Recognition of a DUF1214 domain-containing protein by a minibinder

A tryptophan set in a proline-rich loop marks the binding site on the target, a bacterial DUF1214 domain-containing protein. Nearby lie a short helix and a β-strand with an open edge. The binder has 82 residues. Every structure and binding effect described here is computed, and however reasonable it looks, none has been measured.

Target sequence: MIHFDAGALPPVEAFWSVTMYDAEGLQAPNELDRYALGDRDPPTYNADGSLDLHLGRKNPGPGREPNWLPAPDGPLGVTLRLYAPRPQVLDGRWTPPVVRKA

Starting binder: GRRYMSIEWFFDADGRVEKIRVTFYRRTAGGLPALSVDLPDEDELVAFLRPLLEARSPEERRRTLKRLLKRRLGAAADDFPF

Structure prediction before any mutation:
Amino acid sequence: MIHFDAGALPPVEAFWSVTMYDAEGLQAPNELDRYALGDRDPPTYNADGSLDLHLGRKNPGPGREPNWLPAPDGPLGVTLRLYAPRPQVLDGRWTPPVVRKA
Amino acid sequence: GRRYMSIEWFFDADGRVEKIRVTFYRRTAGGLPALSVDLPDEDELVAFLRPLLEARSPEERRRTLKRLLKRRLGAAADDFPF
Repeated sequence: MIHFDAGALPPVEAFWSVTMYDAEGLQAPNELDRYALGDRDPPTYNADGSLDLHLGRKNPGPGREPNWLPAPDGPLGVTLRLYAPRPQVLDGRWTPPVVRKA
Repeated sequence: GRRYMSIEWFFDADGRVEKIRVTFYRRTAGGLPALSVDLPDEDELVAFLRPLLEARSPEERRRTLKRLLKRRLGAAADDFPF
């Protein structure tokens, strides 16, 4: 699970993406043939502008499938990429998300 | 050229974070040089990134990044095209 508060999306000029890897650094086959999820797909944002991405082995159901990045069993790696990161003056709002395997 | 960064969370079999790797890339005509820093947990990740996110200009961010990476990597950072 990754949660971004409405004001805490990755600070980029271009785009961001999240990619799932197995313990060997390879992409594991899954039912969606989905290995990455990013702002250009796009996922579905919550009504308040926040965003939840589901990182898990099991499908979270039809309403959450656009935000599901399937995970392999066992050890894994999750990579957040920020393309053209913008300089920002922070007031404590953006921190990296907490990333949890579901 | 273009700049980007990545943050990689490495999870063990128990679902715990083993380490976090931050990598900075700069696209150049000669390739895609990169520098990486390994951090033990999310608290250290936040502490490492905060000065970069508080920078008020691209120039301040580049100076701060150069300082942070040279402190951790020494001479290995000298050839990076900040």

The binder's first strand pairs with the open edge, its R3, M5, I7, W9 and F11 forming backbone hydrogen bonds with target A84, L82, L80, V78 and L76, respectively. Its first helix lies against target W94 and P96. Each variant is made from the template, the best design so far.

1. Against the target, the E8S/A13D variant is predicted to perform on par with the template. The first-strand serine gains a hydrogen bond to target T79, while the loop aspartate rests on target P75 as alanine does. Neither mutation is kept.

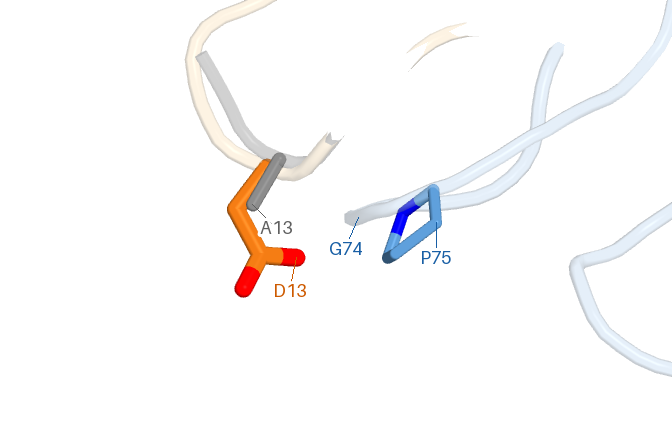
A13D beside target G74 and P75, with the old side chain gray, the new one orange and target residues blue. In every panel, a dashed line is a polar contact in that particular model; the discussion ignores those that don't recur across predictions.

2. For M5V/K19R/S57D/T64V, the computed effect on binding is neutral. The shorter V5 keeps its backbone bond to target L82 and its contact with P85, but loses the packing against L82. The other new side chains make no lasting target contact, and the template stands.

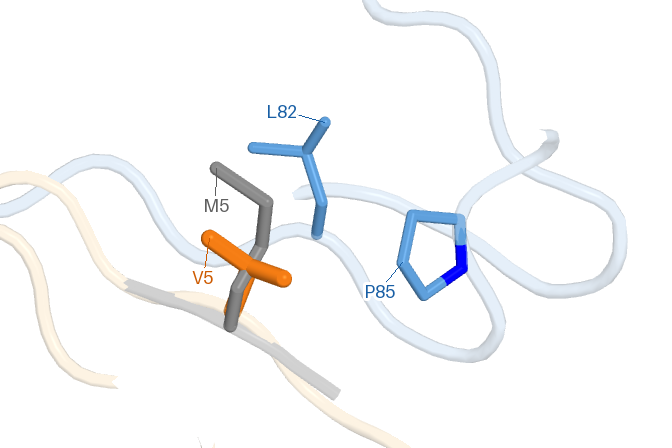
M5V with target L82 and P85.

3. If the binder undergoes D12E/R61Y, its complex is expected to form less readily. E12 still only grazes target G74 and P75, and Y61, in the second helix, meets target P87 as arginine does. These contacts leave the decline unexplained. The pair is dropped.

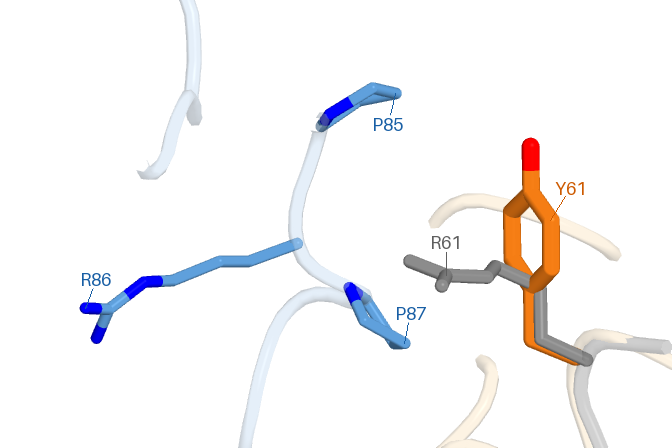
R61Y with target P85, R86 and P87.

4. Swapped into the template, Y4T/V46R boosts predicted binding. The compact threonine keeps tyrosine's contact with target Y83, and the first-helix arginine keeps valine's with target P96. Binder L53 gains a backbone hydrogen bond to target G92, suggesting that the helix settles differently. Both mutations enter the template, their separate contributions unknown.

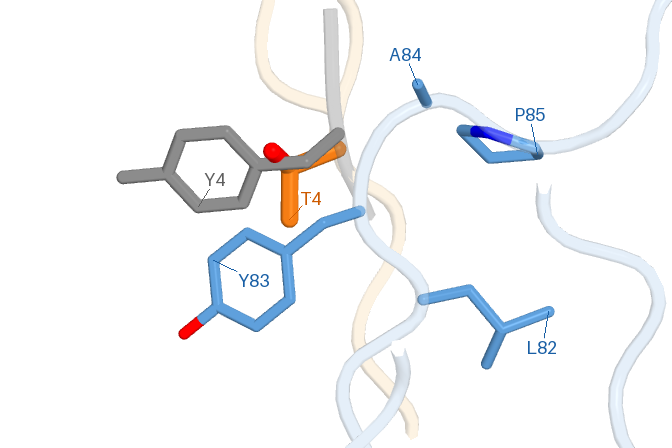
Y4T with target L82, Y83, A84 and P85.

5. Upon T4V/I7F, the modelled complex forms less readily. V4 still meets target Y83, and the F7 ring reaches target L82, W94 and P96. The binder's helix, however, loses the R46 contact with target P96 and the L53 bond to target G92, perhaps because the ring crowds it. The template stands.

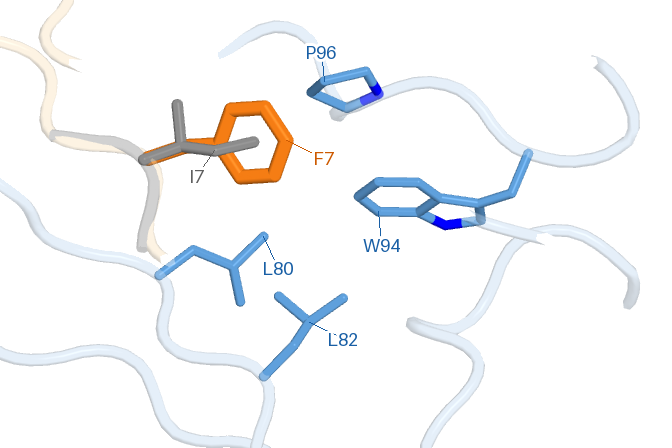
I7F with target L80, L82, W94 and P96.

6. Once I7F/A13D/L49F/L53A is introduced, the binder is predicted to bind more tightly. F7 again reaches target L82, W94 and P96, but now the helix changes too. Position 49 moves from target P96 to L90, and the small A53 relinquishes target W94 and the G92 bond. D13 stays on target P75. The remodelled helix plausibly makes room for the ring, so the worth of a large side chain may depend on its neighbours. All four mutations are kept.

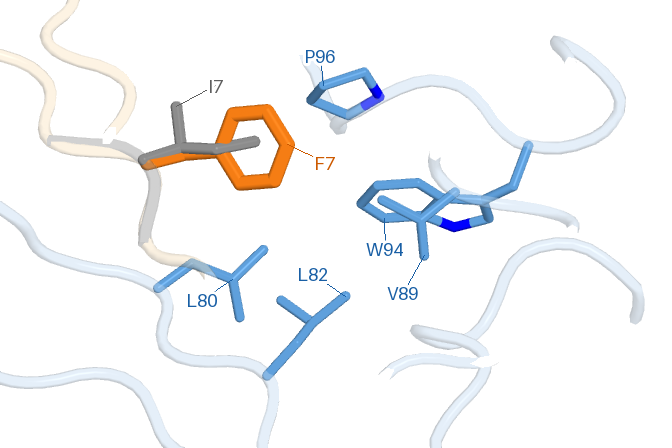
I7F with target L80, L82, V89, W94 and P96.

7. The E8W/E42R variant is computed to perform on par with the template. W8 extends from target T79 to target Y21, and R42, in the first helix, hydrogen-bonds to the backbone of target P96. The added contacts bring no net gain, and neither mutation is kept.

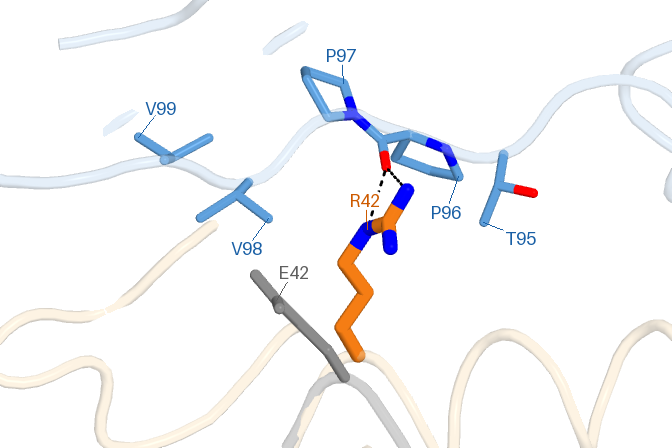
E42R with target P96, P97 and V98.

8. For M5I/E8S, the predicted effect on binding is favorable. I5 retains target P85 and L90 while releasing V89, and S8 hydrogen-bonds to target T79. Branched isoleucine suits a strand, and a short hydroxyl suits a neighbouring threonine. E8S also occurs in the neutral variant 1, which hints at isoleucine as the cause, though the backgrounds differ. Both join the template.

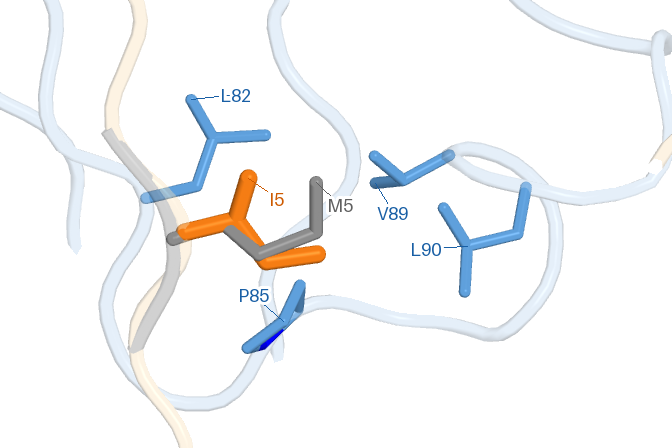
M5I with target L82, P85, V89 and L90.

9. If the binder undergoes R2V/W9I/F11L/A53Y, its complex is predicted to form less readily. I9 loses target L80 and P97 while gaining P96, and L11 loses target R100. V2 shifts from target A84 to L90, and Y53 engages target D91 and R93. Strand pairing survives, so the loss of broad aromatic surfaces is a plausible cause, as is bulk at position 53. All are discarded.

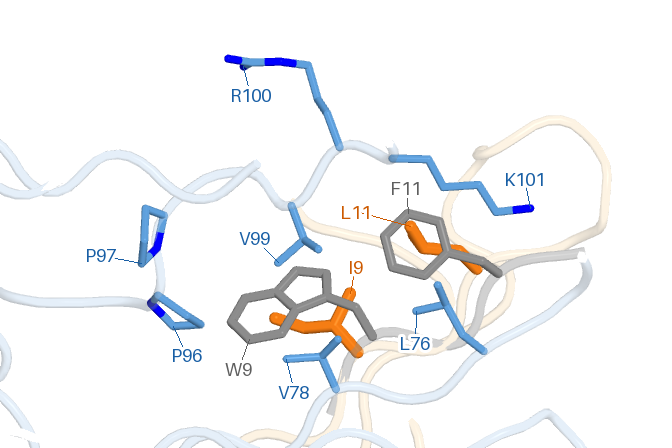
W9I and F11L with target L76, V78, P96, P97, V99, R100 and K101.

10. Placed in the template, S6E/D14S leaves modelled binding essentially unaltered. E6 adds a salt bridge to target R81 and a contact with T79, while loop position 14 stays clear of the target. The cost of stripping water from the charges may offset their attraction. The template stands.

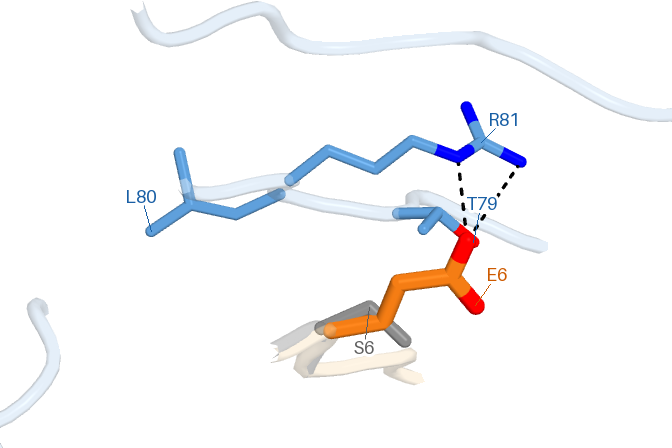
S6E with target T79, L80 and R81.

11. Upon S6E/P33A, the complex is expected to form about as readily as before. The bridge to target R81 recurs, and loop position 33 has no stable target contact either way. This repeat suggests that the bridge itself adds little. Neither mutation is kept.

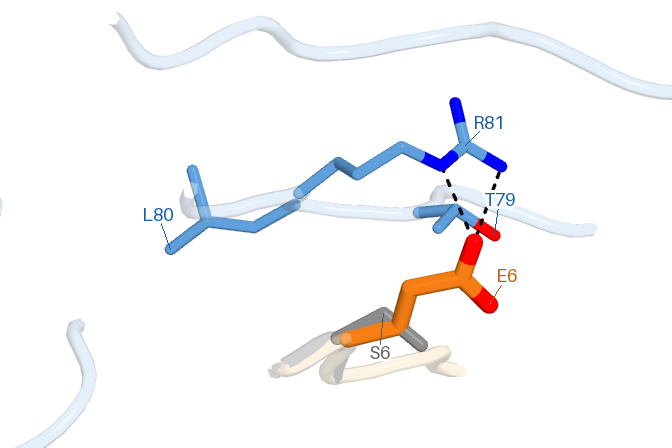
S6E beside target T79, L80 and R81.

12. Once S6E/E42H is introduced, the binder is predicted to bind more loosely. E6 again bridges to target R81, while H42 bonds to the backbone of target P96 and presses against P97 and V98. Binder W9 loses target P97, and F49 loses target L90. Since S6E is tolerated in variants 10 and 11, histidine is the likelier cause, perhaps by unsettling these aromatic contacts. The pair is dropped.

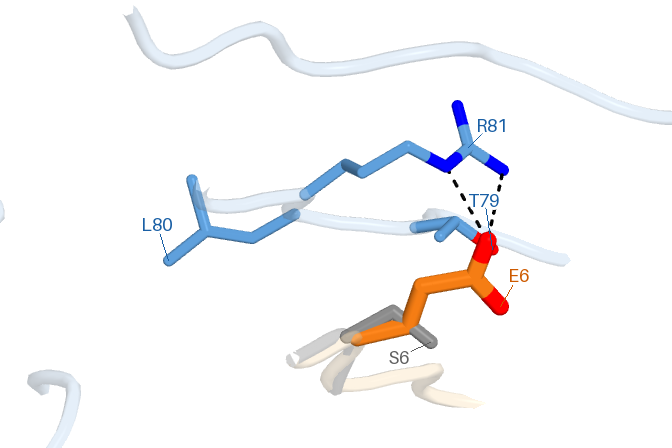
S6E near target T79, L80 and R81.

13. The R3L/A53L variant is computed to perform far worse than the template. L3 adds contacts with target P85 and L90, and L53 forms a backbone bond with target D91. Yet binder R2 loses target A84, and W9 loses target P97. The new contacts may come at the expense of the overall fit. The template stands.

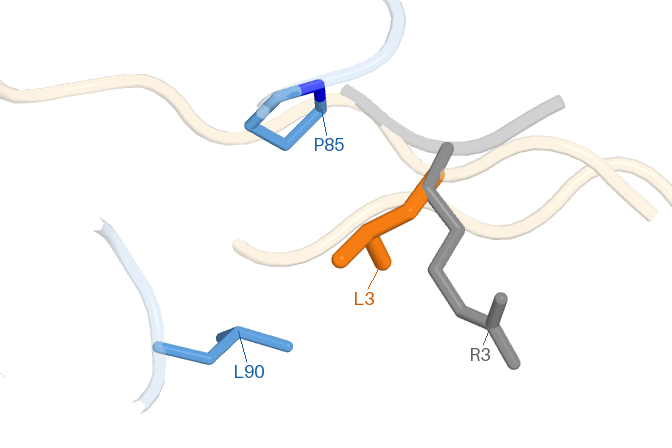
R3L with target P85 and L90.

14. For R3I/L45Y, the predicted effect on binding is strongly unfavorable. I3 keeps the backbone bond to target A84, and Y45 stays on target P96, although binder R2 leaves A84. Such modest changes do not explain so large a decline, but replacement of R3 is shared with variant 13. Neither mutation is kept.

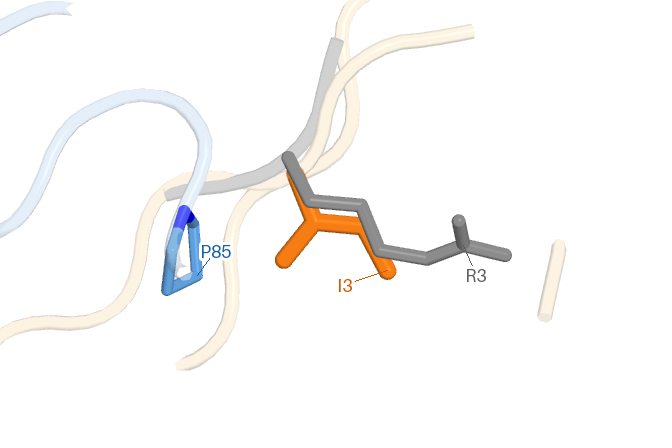
R3I with target P85.

15. If the binder undergoes T4K/F24Y, its complex is expected to form less readily. K4 retains target Y83 but brings a positive charge close to target R81, where repulsion is likely. Y24, on the second strand, settles against target L90 as binder I5 loses it. Both are discarded.

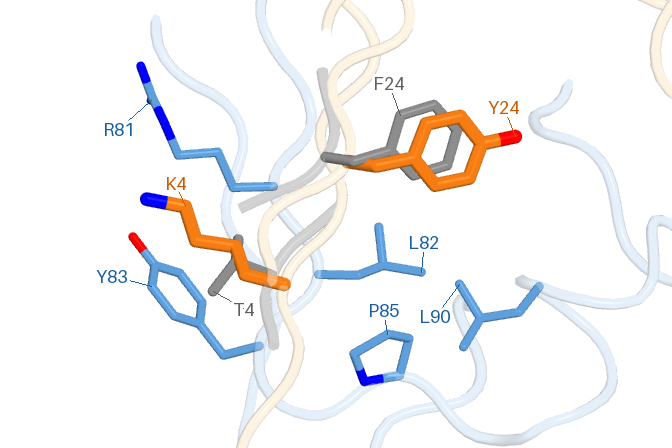
T4K and F24Y with target R81, Y83 and L90.

16. Swapped into the template, T4D/G15Y impairs modelled binding. D4 gains a salt bridge to target R81 and a hydrogen bond to the A84 backbone. Y15 reaches target G74, L76 and K101, while binder F11 loses K101 and F7 loses target L82. The loop may need glycine's flexibility, and charge complementarity at position 4 does not rescue the pair. The template stands.

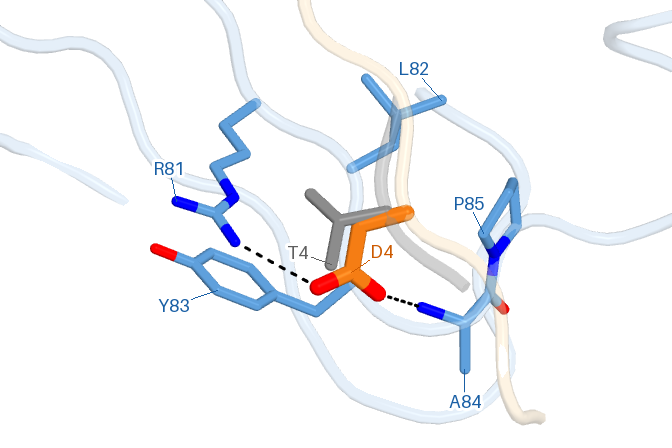
T4D with target R81, Y83 and A84.

17. Upon S6E/E42H/R72H/F80Y, the computed complex forms less readily. Binder positions 72 and 80 make no steady approach to the target. E6 bridges to target R81, and H42 lies on target P97 and V98. As in variant 12, W9 loses target P97 and F49 loses target L90, which strengthens the case against this histidine. None is kept.

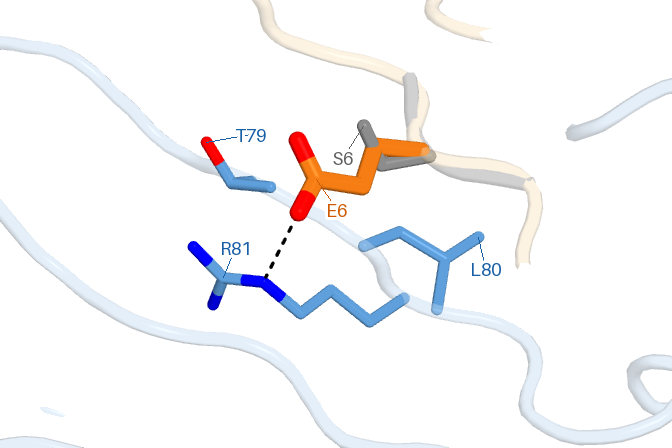
S6E alongside target T79, L80 and R81.

18. Once I5M/F7I/D13A/A53L restores four starting residues, the binder is predicted to bind far more loosely. M5 trades target P85 and L90 for L82 and V89, I7 loses the ring's packing against target L82, and A13 stays on target P75. L53 presses on target D91 and G92, while F49 leaves target L90. The hydrophobic cluster appears to loosen, though no single reversion can be blamed. The template stands.

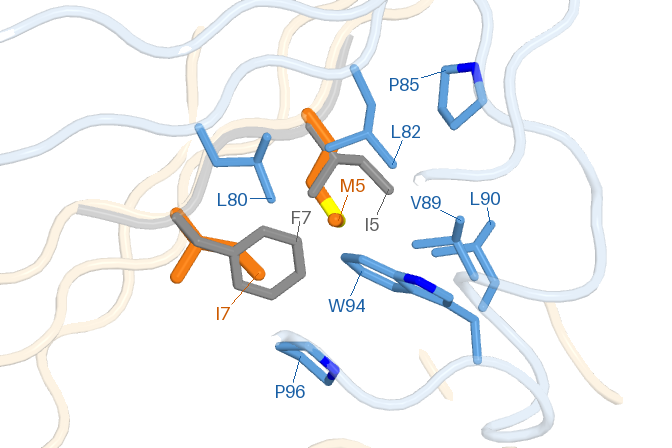
F7I and I5M with target L82, P85, V89, L90, W94 and P96.

The best design is variant 8, which carries Y4T, M5I, I7F, E8S, A13D, V46R, L49F and L53A. Its predicted binding is far better than that of the starting design, and its interface is modelled with confidence.

Final binder: GRRTISFSWFFDDDGRVEKIRVTFYRRTAGGLPALSVDLPDEDELRAFFRPLAEARSPEERRRTLKRLLKRRLGAAADDFPF

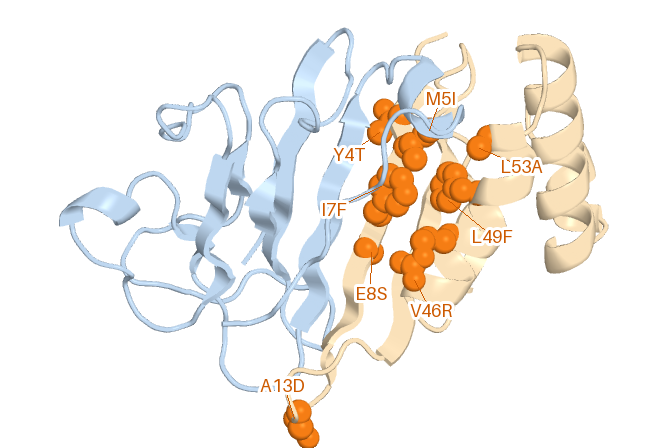
The final complex, with the target pale blue, the binder pale orange and side chains that differ from the start as orange spheres.

The predictions favor a binder strand paired with the target's backbone from L76 to A84 and bearing a hydrophobic face. On that face, I5 meets target P85 and L90, F7 meets L82, W94 and P96, W9 meets L80, P97 and V99, and F11 meets L76 and V99 through K101. On the other face, small polar side chains suffice: T4, S6 and S8 against target Y83, R81 and T79. In the binder's first helix, the favored arrangement has L45 on target P96, F49 and L52 on target L90, and a small alanine at position 53.

Because the mutations come in groups, the cautions are inferences. The predictions disfavor aliphatic replacements for binder R3, a charge at position 4, histidine at 42, a return to bulk at 53, and loss of the rings at 7, 9 and 11. An added salt bridge to target R81 brings no predicted gain, and new contacts seldom appear to repay a disturbance of the hydrophobic face.